# A nanobody against the tryptophan face of a UPF0235 protein

A tryptophan, the only one in the target sequence, sits on a strand in the site where this nanobody is modelled to bind UPF0235 protein ENJ46_01655 from Robiginitomaculaceae. The site also takes in neighbouring strands, an N-terminal stretch, and a C-terminal helix with its tail. All structures and binding outcomes here come from computation, and none is measured.

Target sequence: MAMPANPKDSPLQKAWRTDKEGVLLRIYLTPKASMDKVGEVFEHPSGAVIKASVRALPDKGKANQAIIKLLSKEFRRPKTSLDLVSGMQSRVKTVRFNGNSTEIAKLFEKRFLSGGLV

Starting nanobody: QVQLQESGGGLVQAGGSLRLSCTYSGQTSSFYVMGWFRQAPGKERETVATIGESGAVTQYADAVKGRFTISRDNAKDTVYLEMNSLKPEDTAVYYCASRGFVVRRREFPNWGQGTQVTVSS

Co-folded model of the target and the binder:
């Protein structure tokens, strides 16, 4: 029984992409939350994102600073190697992890390929 | 449209080896996770091994750990299953399958036609 594919059944893009200088990670950030947490992959209308939360308020860039600190801790990477490159005023943000892009992509795959492969 | 094509099946004596290949084509996002599955007559299809896009994350069914190795060559759009120390219990139709990075219920939406592996005692 072959039916035309429904657009909502199309394969989803992963939440990161590599380039020559590192890896760009897409985040959906919830500020003013009860805890600082890096969560799992989420299907957003704009594509796949990693859900994350911070206690910090959204005002005056505090949430933006908090997500950089949280990601630095989660992946054991210096804060100075992470840049918020888009989404300063949005919950959907893109953070560049500068460094060896192959190594960083493997770290993301290990962390975010949900529940292992089974 | 996604296409997957298995090859390398056949008849082999217990203790022998086979290498299965699966070539694939279509949208790159459809192949973030590749897997080998098998189905013996009268049994449910089961996972044999899976591998992520980078090759850094793999998983194996307990029954095949230490005997089977999954690998992939992204430049050739091919995933492999190297099967060693084969047992009659490994007799099945082996399927290549793929999925994207985020899927509902971890389902594999894309499947090949299968290749028969028969292990004689």
């Amino acid at each position: 029984m072959a039916m035309p594919a429904n657009p909502k059944d199309s394969p989803l893009q992963k939440a990161w992409r590599t380039d020559k200088e590192g890896v760009l990670l897409r985040i959906y950030l919830t500020p003013k939350a009860s805890m600082d947490k890096v969560g799992e992959v989420f299907e957003h209308p704009s594509g796949a994102v990693i859900k994350a939360s911070v206690r910090a308020l959204p005002d005056k860039g505090k949430a933006n600073q908090a997500i950089i600190k949280l990601l630095s801790k989660e992946f054991r990477r210096p804060k100075t190697s992470l840049d918020l490159v888009s989404g300063m005023q949005s919950r959907v943000k893109t953070v560049r992890f500068n460094g060896n892009s192959t190594e960083i992509a493997k770290l993301f795959e290990k962390r975010f390929l949900s529940g292992g492969l089974v | 449209q996604v296409q997957l094509q298995e090859s390398g099946g056949g008849l082999v004596q217990a203790g022998g080896s086979l290498r299965l290949s699966c070539t694939y084509s279509g949208q790159t996002s459809s192949f973030y996770v590749m897997g080998w599955f098998r189905q013996a007559p009268g049994k449910e299809r089961e996972t044999v091994a899976t591998i992520g896009e980078s090759g850094a994350v793999t998983q194996y069914a307990d029954a095949v750990k230490g005997r089977f190795t999954i690998s992939r060559d992204n430049a050739k759009d091919t995933v492999y299953l190297e099967m060693n120390s084969l047992k009659p219990e490994d007799t099945a139709v082996y399927y290549c399958a793929s999925r994207g990075f985020v899927v509902r219920r971890r389902e594999f939406p894309n499947w090949g036609q299968g290749t028969q592996v028969t292990v004689s005692s």

At the start, binder F101 in CDR3 rests against target K14, W16, V41, F112 and L113. CDR2 runs along target K106, E109 and K110 on the helix and reaches L117 in the tail. Target K14 also meets binder Y32 in CDR1 and forms a salt bridge with binder E53.

Every edit is to the binder. Each variant is built on and compared with the current lead, the best design so far, which is initially the starting nanobody.

## CDR2 and the target helix

How does V57R rate: helpful, harmful or neutral?

Result: It hurts predicted binding, and the current lead stays. Binder V57 in CDR2 lies against target E109 and K110, whereas the arginine variant has no reliable modelled position on the target. A long, positive side chain may fit poorly beside target K110, though no new contacts are available to confirm this.

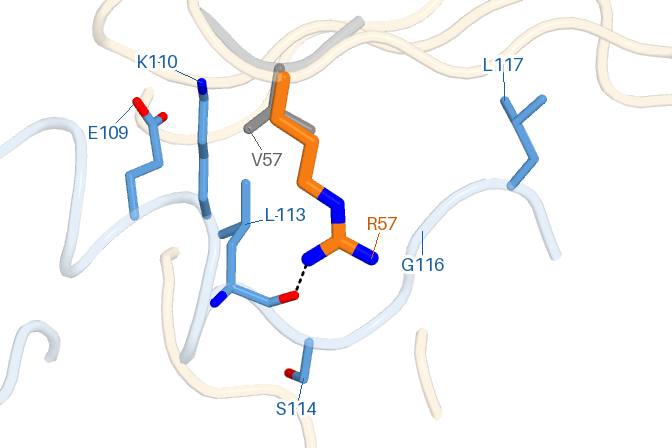
V57R is shown near target E109, K110 and L117, with the old side chain in gray, the new one in orange and target residues in blue. These views use one predicted model apiece and draw its polar contacts as dashes; the text counts only contacts that most of the models share.

How does G52D alter the way the binder recognises the target?

Result: Predicted recognition worsens greatly, so the edit is left behind. Binder G52 in CDR2 only grazes target E109 and L113, and with aspartate the complex becomes uncertain. The likely difficulty is a new negative charge in a tight space, between a glutamate that repels it and a leucine that cannot hydrogen-bond to it.

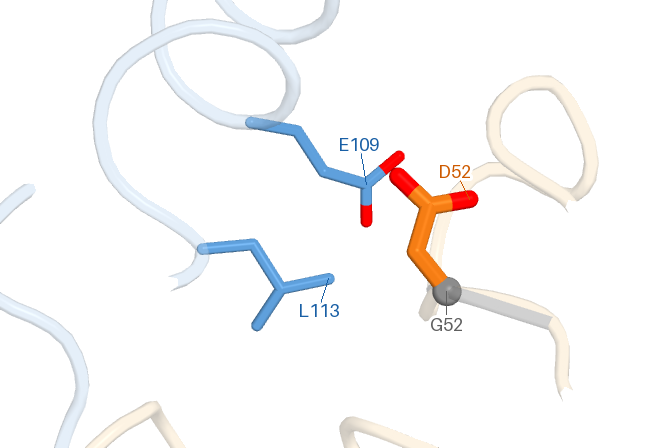
G52D is overlaid on the earlier design's pose, beside target E109 and L113.

Does A56E help or hurt?

Result: Neither, as predicted binding is about the same, and the current lead stays. Binder A56 in CDR2 touches target K106, and glutamate keeps that contact while adding a salt bridge. The binder shifts, its F101 gaining target A15 and A48 but losing F112. The new charge pair may do little more than repay the cost of displacing water.

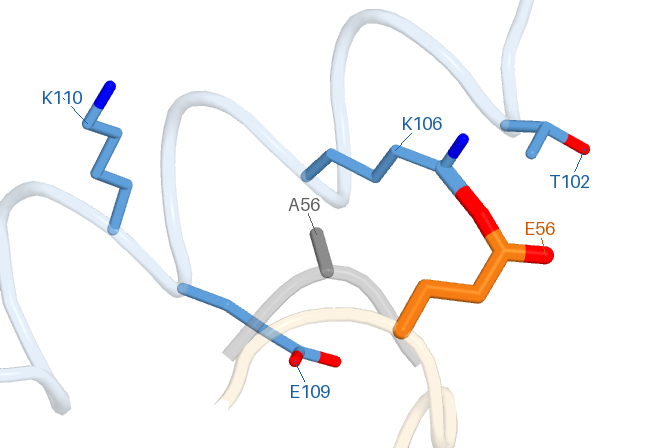
A56E is shown with target T102, K106, E109 and K110.

Would dropping V57M from the panel mean missing a better binder?

Result: No, it can go, because predicted binding declines. Valine's contacts with target E109 and K110 give way to a complex that cannot be modelled with confidence. Methionine is uncharged yet loses ground as arginine does, which suggests that a compact shape matters at binder position 57.

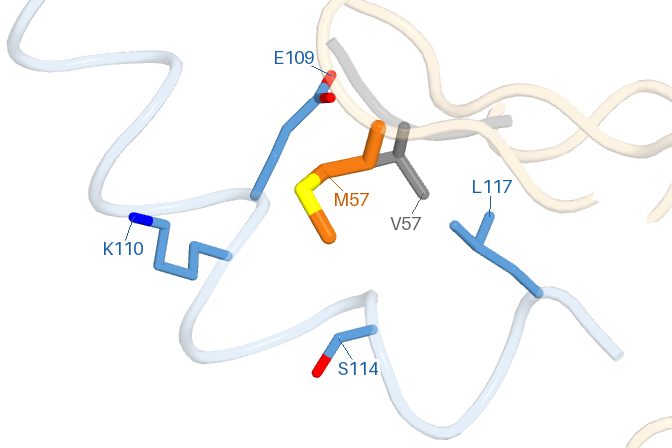
V57M is shown with target E109, K110, S114 and L117.

Is there any binding penalty from V57L with V102D?

Result: Yes, a penalty is predicted, and neither edit is kept. Binder V57 sits on target E109 and K110, and binder V102 in CDR3 on target L12 and V41. The variant has no dependable placement. Leucine may be the wrong shape, or aspartate may suit its nonpolar neighbours poorly, but the two effects cannot be separated.

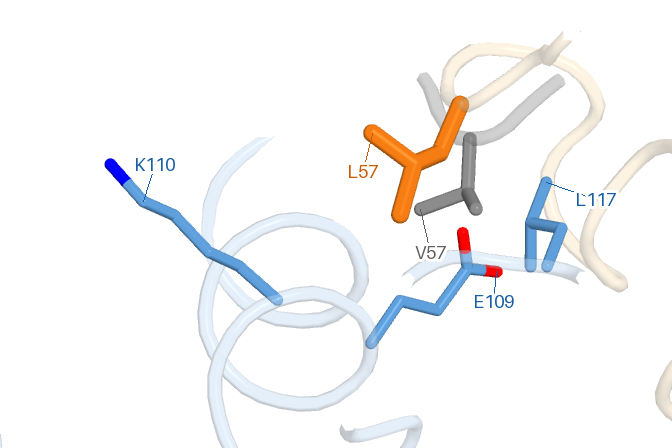
V57L is shown with target E109, K110 and L117.

Would G52D with T58V strengthen the binder's grip on the target?

Result: No, the predicted grip is much weaker, and the current lead stays. Binder G52 lightly brushes target E109 and L113, while T58, also in CDR2, makes no lasting contact. No trustworthy arrangement emerges for the variant. G52D causes a large loss by itself, so this says little about T58V.

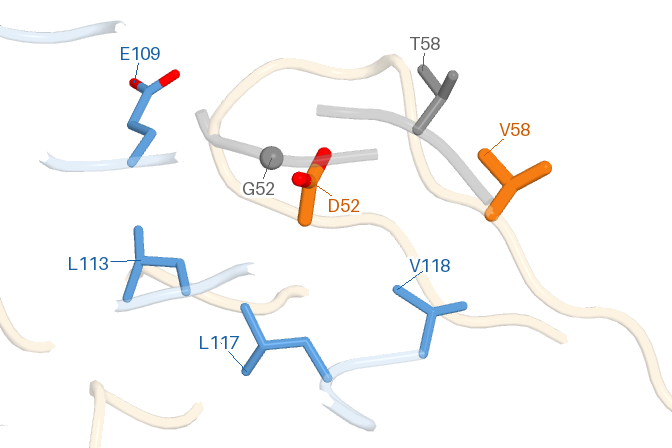
G52D and T58V are shown with target E109, L113, L117 and V118.

## The tryptophan patch and the helix edge

How does T58K with F101R rate: helpful, harmful or neutral?

Result: The pair hurts predicted binding badly and is set aside. Binder T58 has no regular partner, but F101 spans target K14, W16, V41, F112 and L113. The edited binder cannot be placed reliably. Trading an aromatic ring for a charge on this largely nonpolar patch is a plausible cause, although T58K may contribute.

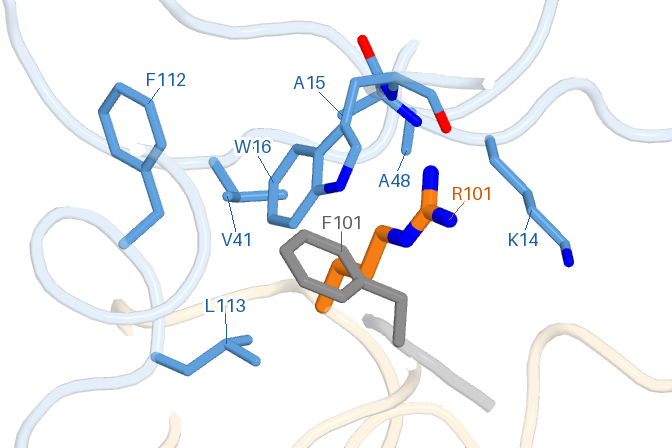
F101R is shown with target K14, W16, V41, F112 and L113.

How does S54T change the binder's recognition of the target?

Result: Predicted recognition improves greatly, and this variant becomes the current lead. Binder S54 in CDR2 hydrogen-bonds to target E109 through both backbone and side chain. Threonine preserves those bonds and also nestles against target A105, K106 and E109, while binder A56 gains a backbone hydrogen bond to that glutamate. The added methyl group appears to fill space along the helix without displacing the hydroxyl.

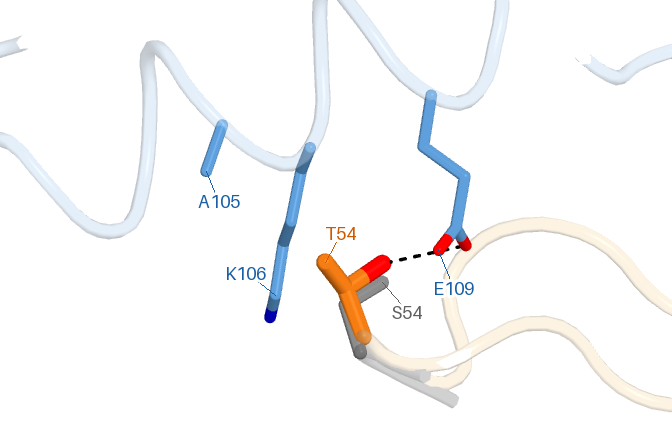
S54T is shown with target A105, K106 and E109.

## The binder loops around target K14

Does S29Y with G52A help or hurt?

Result: It helps predicted binding, and both edits join S54T in the current lead. In CDR1, binder S29 scarcely reaches target L12, whereas tyrosine lies against it. In CDR2, glycine's faint contacts with target E109, L113 and L117 become alanine's firmer contact with L117. Elsewhere, binder V33 loses target L113, and binder E53 comes close to the like charge of target E109. Added nonpolar contact may outweigh these costs, but neither edit can take the credit alone.

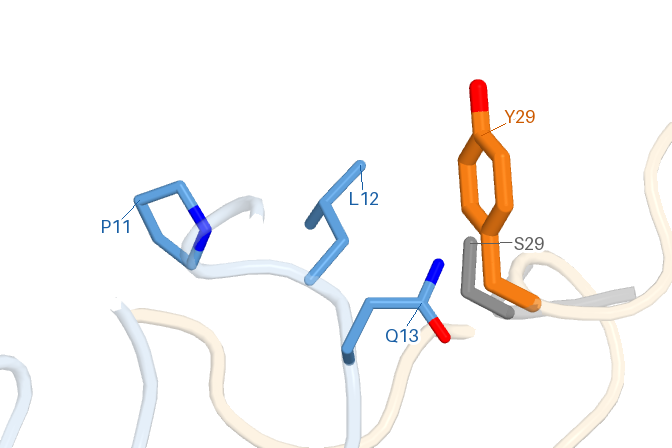
S29Y is shown with target P11, L12 and Q13.

Would leaving Y32P off the panel mean missing a better binder?

Result: No, predicted binding falls steeply, so it is left off. Binder Y32 in CDR1 leans on target K14, while proline loses that contact and only skims target L113. Binder V57 and Q59 gain contacts with the target's tail, apparently too little to compensate. Proline also restricts the backbone and lacks an amide hydrogen, so it may distort the loop.

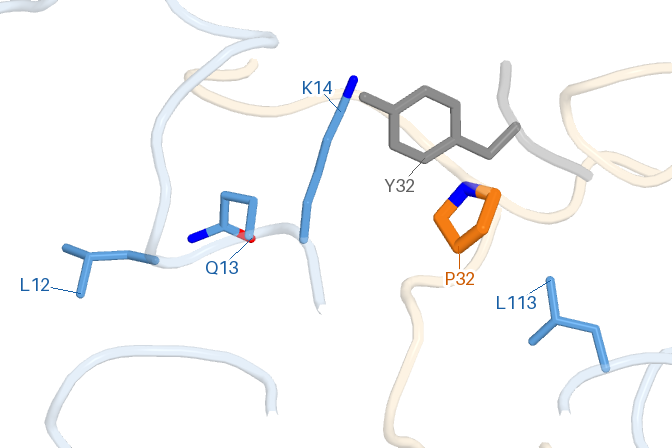
Y32P is shown with target L12, Q13, K14 and L113.

Does F31Y with F101H carry any binding penalty?

Result: Yes, a large predicted penalty, and the current lead stays. Binder position 31 in CDR1 makes no consistent contact with either ring. At binder position 101, histidine keeps target K14, A15 and W16 and hydrogen-bonds to the A15 backbone, but gives up the current lead's contacts with target Q13, V41, A48 and L113. The smaller, more polar ring may cover the patch too thinly here, though an indirect effect of F31Y remains possible.

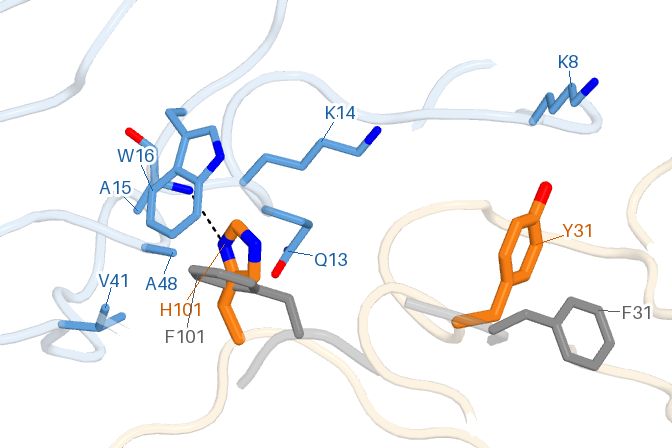
F101H and F31Y are shown with target K8, K14, A15, W16 and V41.

Would T50D, T54Q and V103T together tighten the binder's grip?

Result: No, the modelled grip weakens greatly, and none is kept. In CDR2, binder position 50 retains target L117 but loses V118. Binder Q54 still lies along the helix and keeps its backbone bond to target E109, but lacks threonine's side-chain bond. Binder position 103 in CDR3 stays marginal, near target E43. The lost hydrogen bond and an aspartate beside a leucine are both plausible costs.

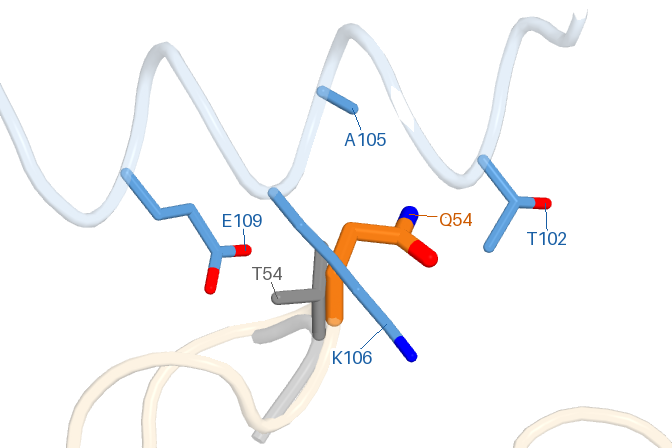
T54Q is shown with target T102, A105, K106 and E109.

How does T28S with F101H rate: helpful, harmful or neutral?

Result: It hurts predicted binding severely, leaving the current lead in place. Neither threonine nor serine at binder position 28 in CDR1 holds on to the target. Binder H101 again bonds to the backbone of target A15 while losing Q13, V41, A48 and L113, and contacts with target K110, G116 and V118 are lost elsewhere. The hydrogen bond seems a poor exchange for that packing.

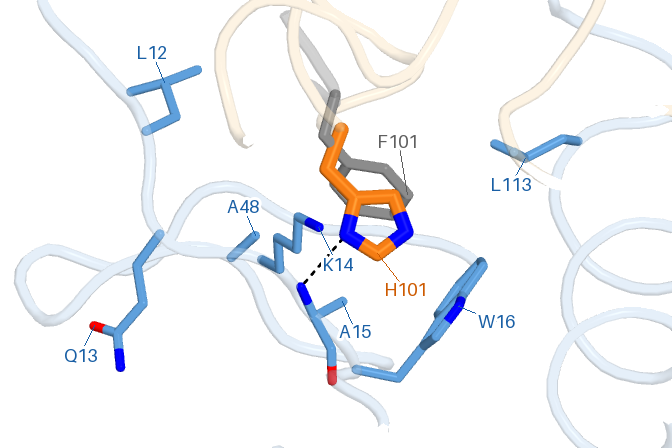
F101H is shown with target K14, A15, W16, A48 and L113.

How do T28S, Y32I and F101H together alter recognition of the target?

Result: Predicted recognition improves, and all three edits enter the current lead. The binder settles into a shifted position. Its residue 28, previously disengaged, now hydrogen-bonds to target D9 and K14, including a backbone bond to D9. Binder I32 keeps tyrosine's contact with target K14, and binder Q27 and Y29 gain target D9 and K14 respectively. Binder H101 still covers less than phenylalanine, but here retains target L113 alongside K14, A15, W16 and the A15 backbone bond.

Only Y32I separates this variant from the previous one, so it makes the difference in this background. The smaller side chain may let CDR1 move closer to the target. Its effect without the other two edits is unknown.

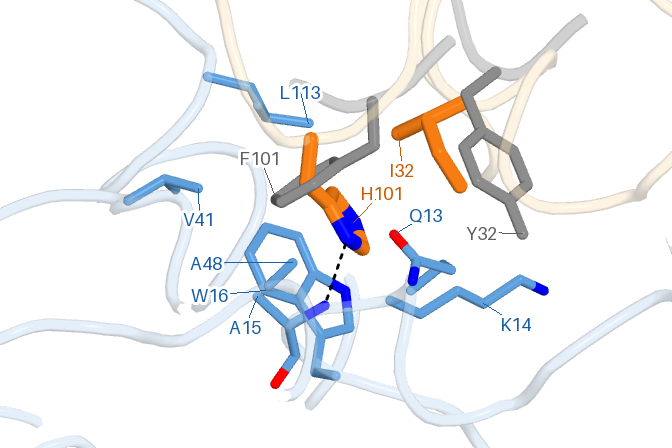
F101H and Y32I are shown with target Q13, K14, A15, W16 and L113.

## The flanks and centre of the interface

Do S28D, T50H and E53D together help or hurt?

Result: They hurt predicted binding greatly and are not carried forward. The binder shifts, and its D28 loses serine's bonds to target D9 and K14. Binder D53 keeps a backbone bond to target E109, but loses the K14 salt bridge and sits near E109's negative charge. Binder H50 stays against target L117 and adds a bond to its backbone. Repulsion from target D9 and aspartate's shorter reach at binder position 53 could both contribute.

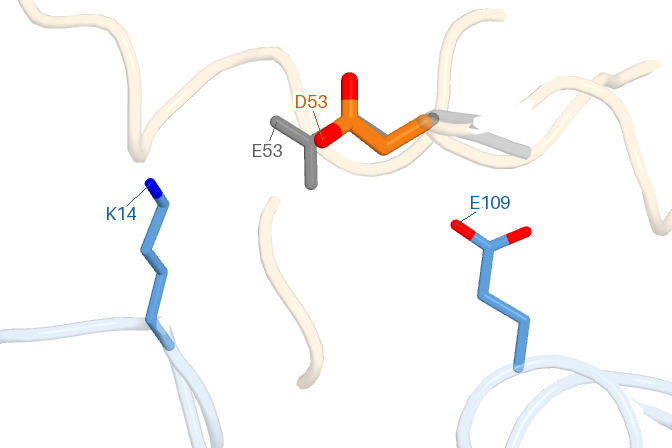
E53D is shown with target K14 and E109.

Would dropping Y29G with R104L mean missing a better binder?

Result: No, predicted binding declines sharply, and the pair is dropped. Binder Y29 rests on target Q13 and K14, while glycine hardly reaches K14. In CDR3, leucine offers no stable contact to replace the salt bridge from binder R104 to target E43. The binder also shifts, and its Q27 and S28 lose target D9. Either edit, or both, could be responsible.

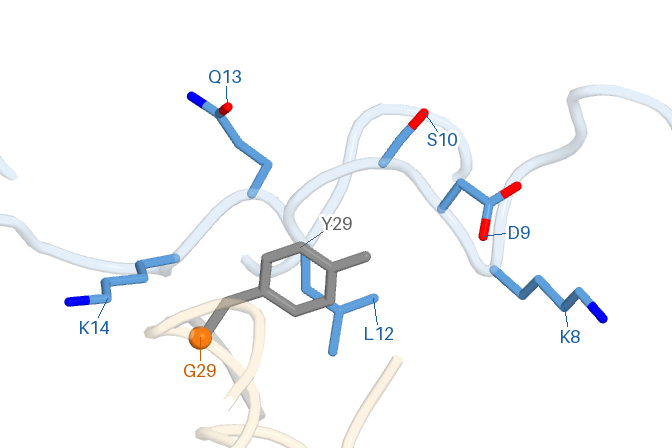
Y29G is shown with target D9, L12, Q13 and K14.

Is there any binding penalty from S28M with T50Q?

Result: Yes, a penalty is predicted, and the current lead stays. Binder M28 touches target D9 and keeps the backbone bond, but has no hydroxyl for the side-chain bonds to D9 and K14. Binder Q50 keeps target L117 and adds a bond to its backbone. Binder Q27 and I32 lose target D9 and K14 respectively, so a looser CDR1 may outweigh the gains at the target's tail.

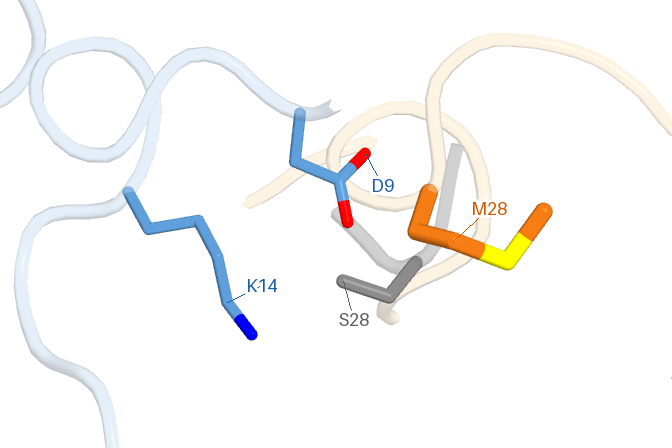
S28M is shown with target D9 and K14.

Would Y29V, A52N and R99H strengthen the binder's hold?

Result: No, the predicted hold is far weaker, and none is kept. In the current lead, binder Y29 meets target Q13 and K14, binder A52 meets target E109, and binder R99 in CDR3 just brushes target L113. The variant's placement is too uncertain for contacts to explain the loss. Crowding at binder position 52 would be consistent with G52D, but is only one possibility.

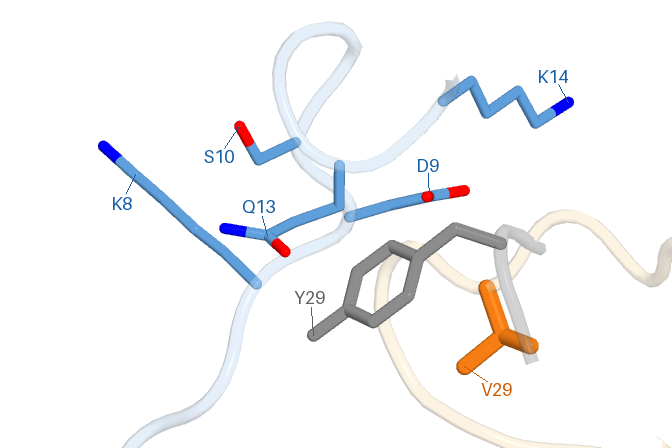
Y29V is overlaid on the earlier design's pose, near target D9, Q13 and K14.

How does H101K rate: helpful, harmful or neutral?

Result: It hurts predicted binding greatly and is not kept. Binder H101 lies against target K14, A15, W16 and L113 and bonds to the A15 backbone, whereas lysine merely grazes target Q13 and K14. The binder shifts, gaining contacts with target K110 and L117 but losing those from its Q27 and S28 to target D9. A flexible positive chain beside target K14 is probably a poor substitute for a flat ring.

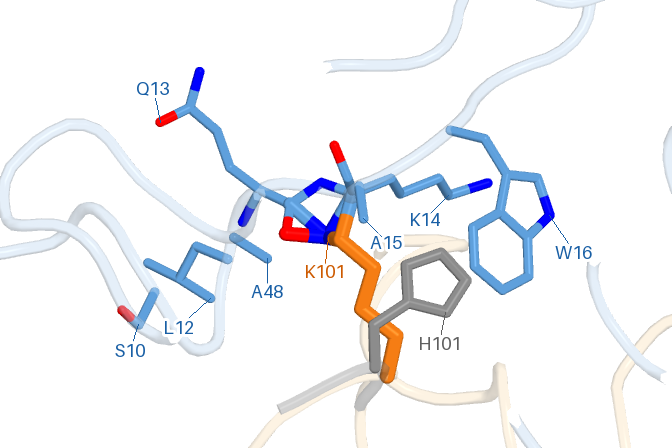
H101K is shown with target Q13, K14, A15, W16 and A48.

## The whole interface

The best design overall carries T28S, S29Y, Y32I, G52A, S54T and F101H. It is predicted to bind far better than the starting nanobody, and its interface is modelled with confidence.

Final nanobody: QVQLQESGGGLVQAGGSLRLSCTYSGQSYSFIVMGWFRQAPGKERETVATIAETGAVTQYADAVKGRFTISRDNAKDTVYLEMNSLKPEDTAVYYCASRGHVVRRREFPNWGQGTQVTVSS

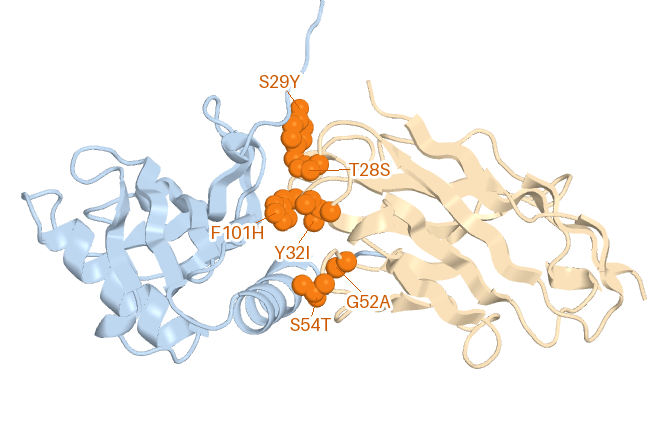
The final complex is shown with the target in pale blue, the binder in pale orange and side chains that differ from the start as orange spheres.

What does this target want from a binder?

Along the target helix, the predictions favour compact side chains. The clearest case is threonine at binder position 54, which combines packing with hydrogen bonds to target E109. They also favour valine over longer side chains at binder position 57, and a small residue such as alanine at 52.

Beside target W16, they favour a ring at binder position 101. Phenylalanine covers the patch broadly, while histidine comes out ahead only in company with binder S28 and I32. Around target D9 and K14, the preferred binder combination is a small hydroxyl at 28, tyrosine at 29 and isoleucine at 32. Binder E53 and R104 supply salt bridges to target K14 and E43 respectively, although neither is tested alone.

The predictions argue against aspartate at binder position 52, proline at 32 and a long positive side chain at 101. They also favour judging a new polar contact by what is lost around it, since an extra salt bridge or hydrogen bond does not guarantee better predicted binding.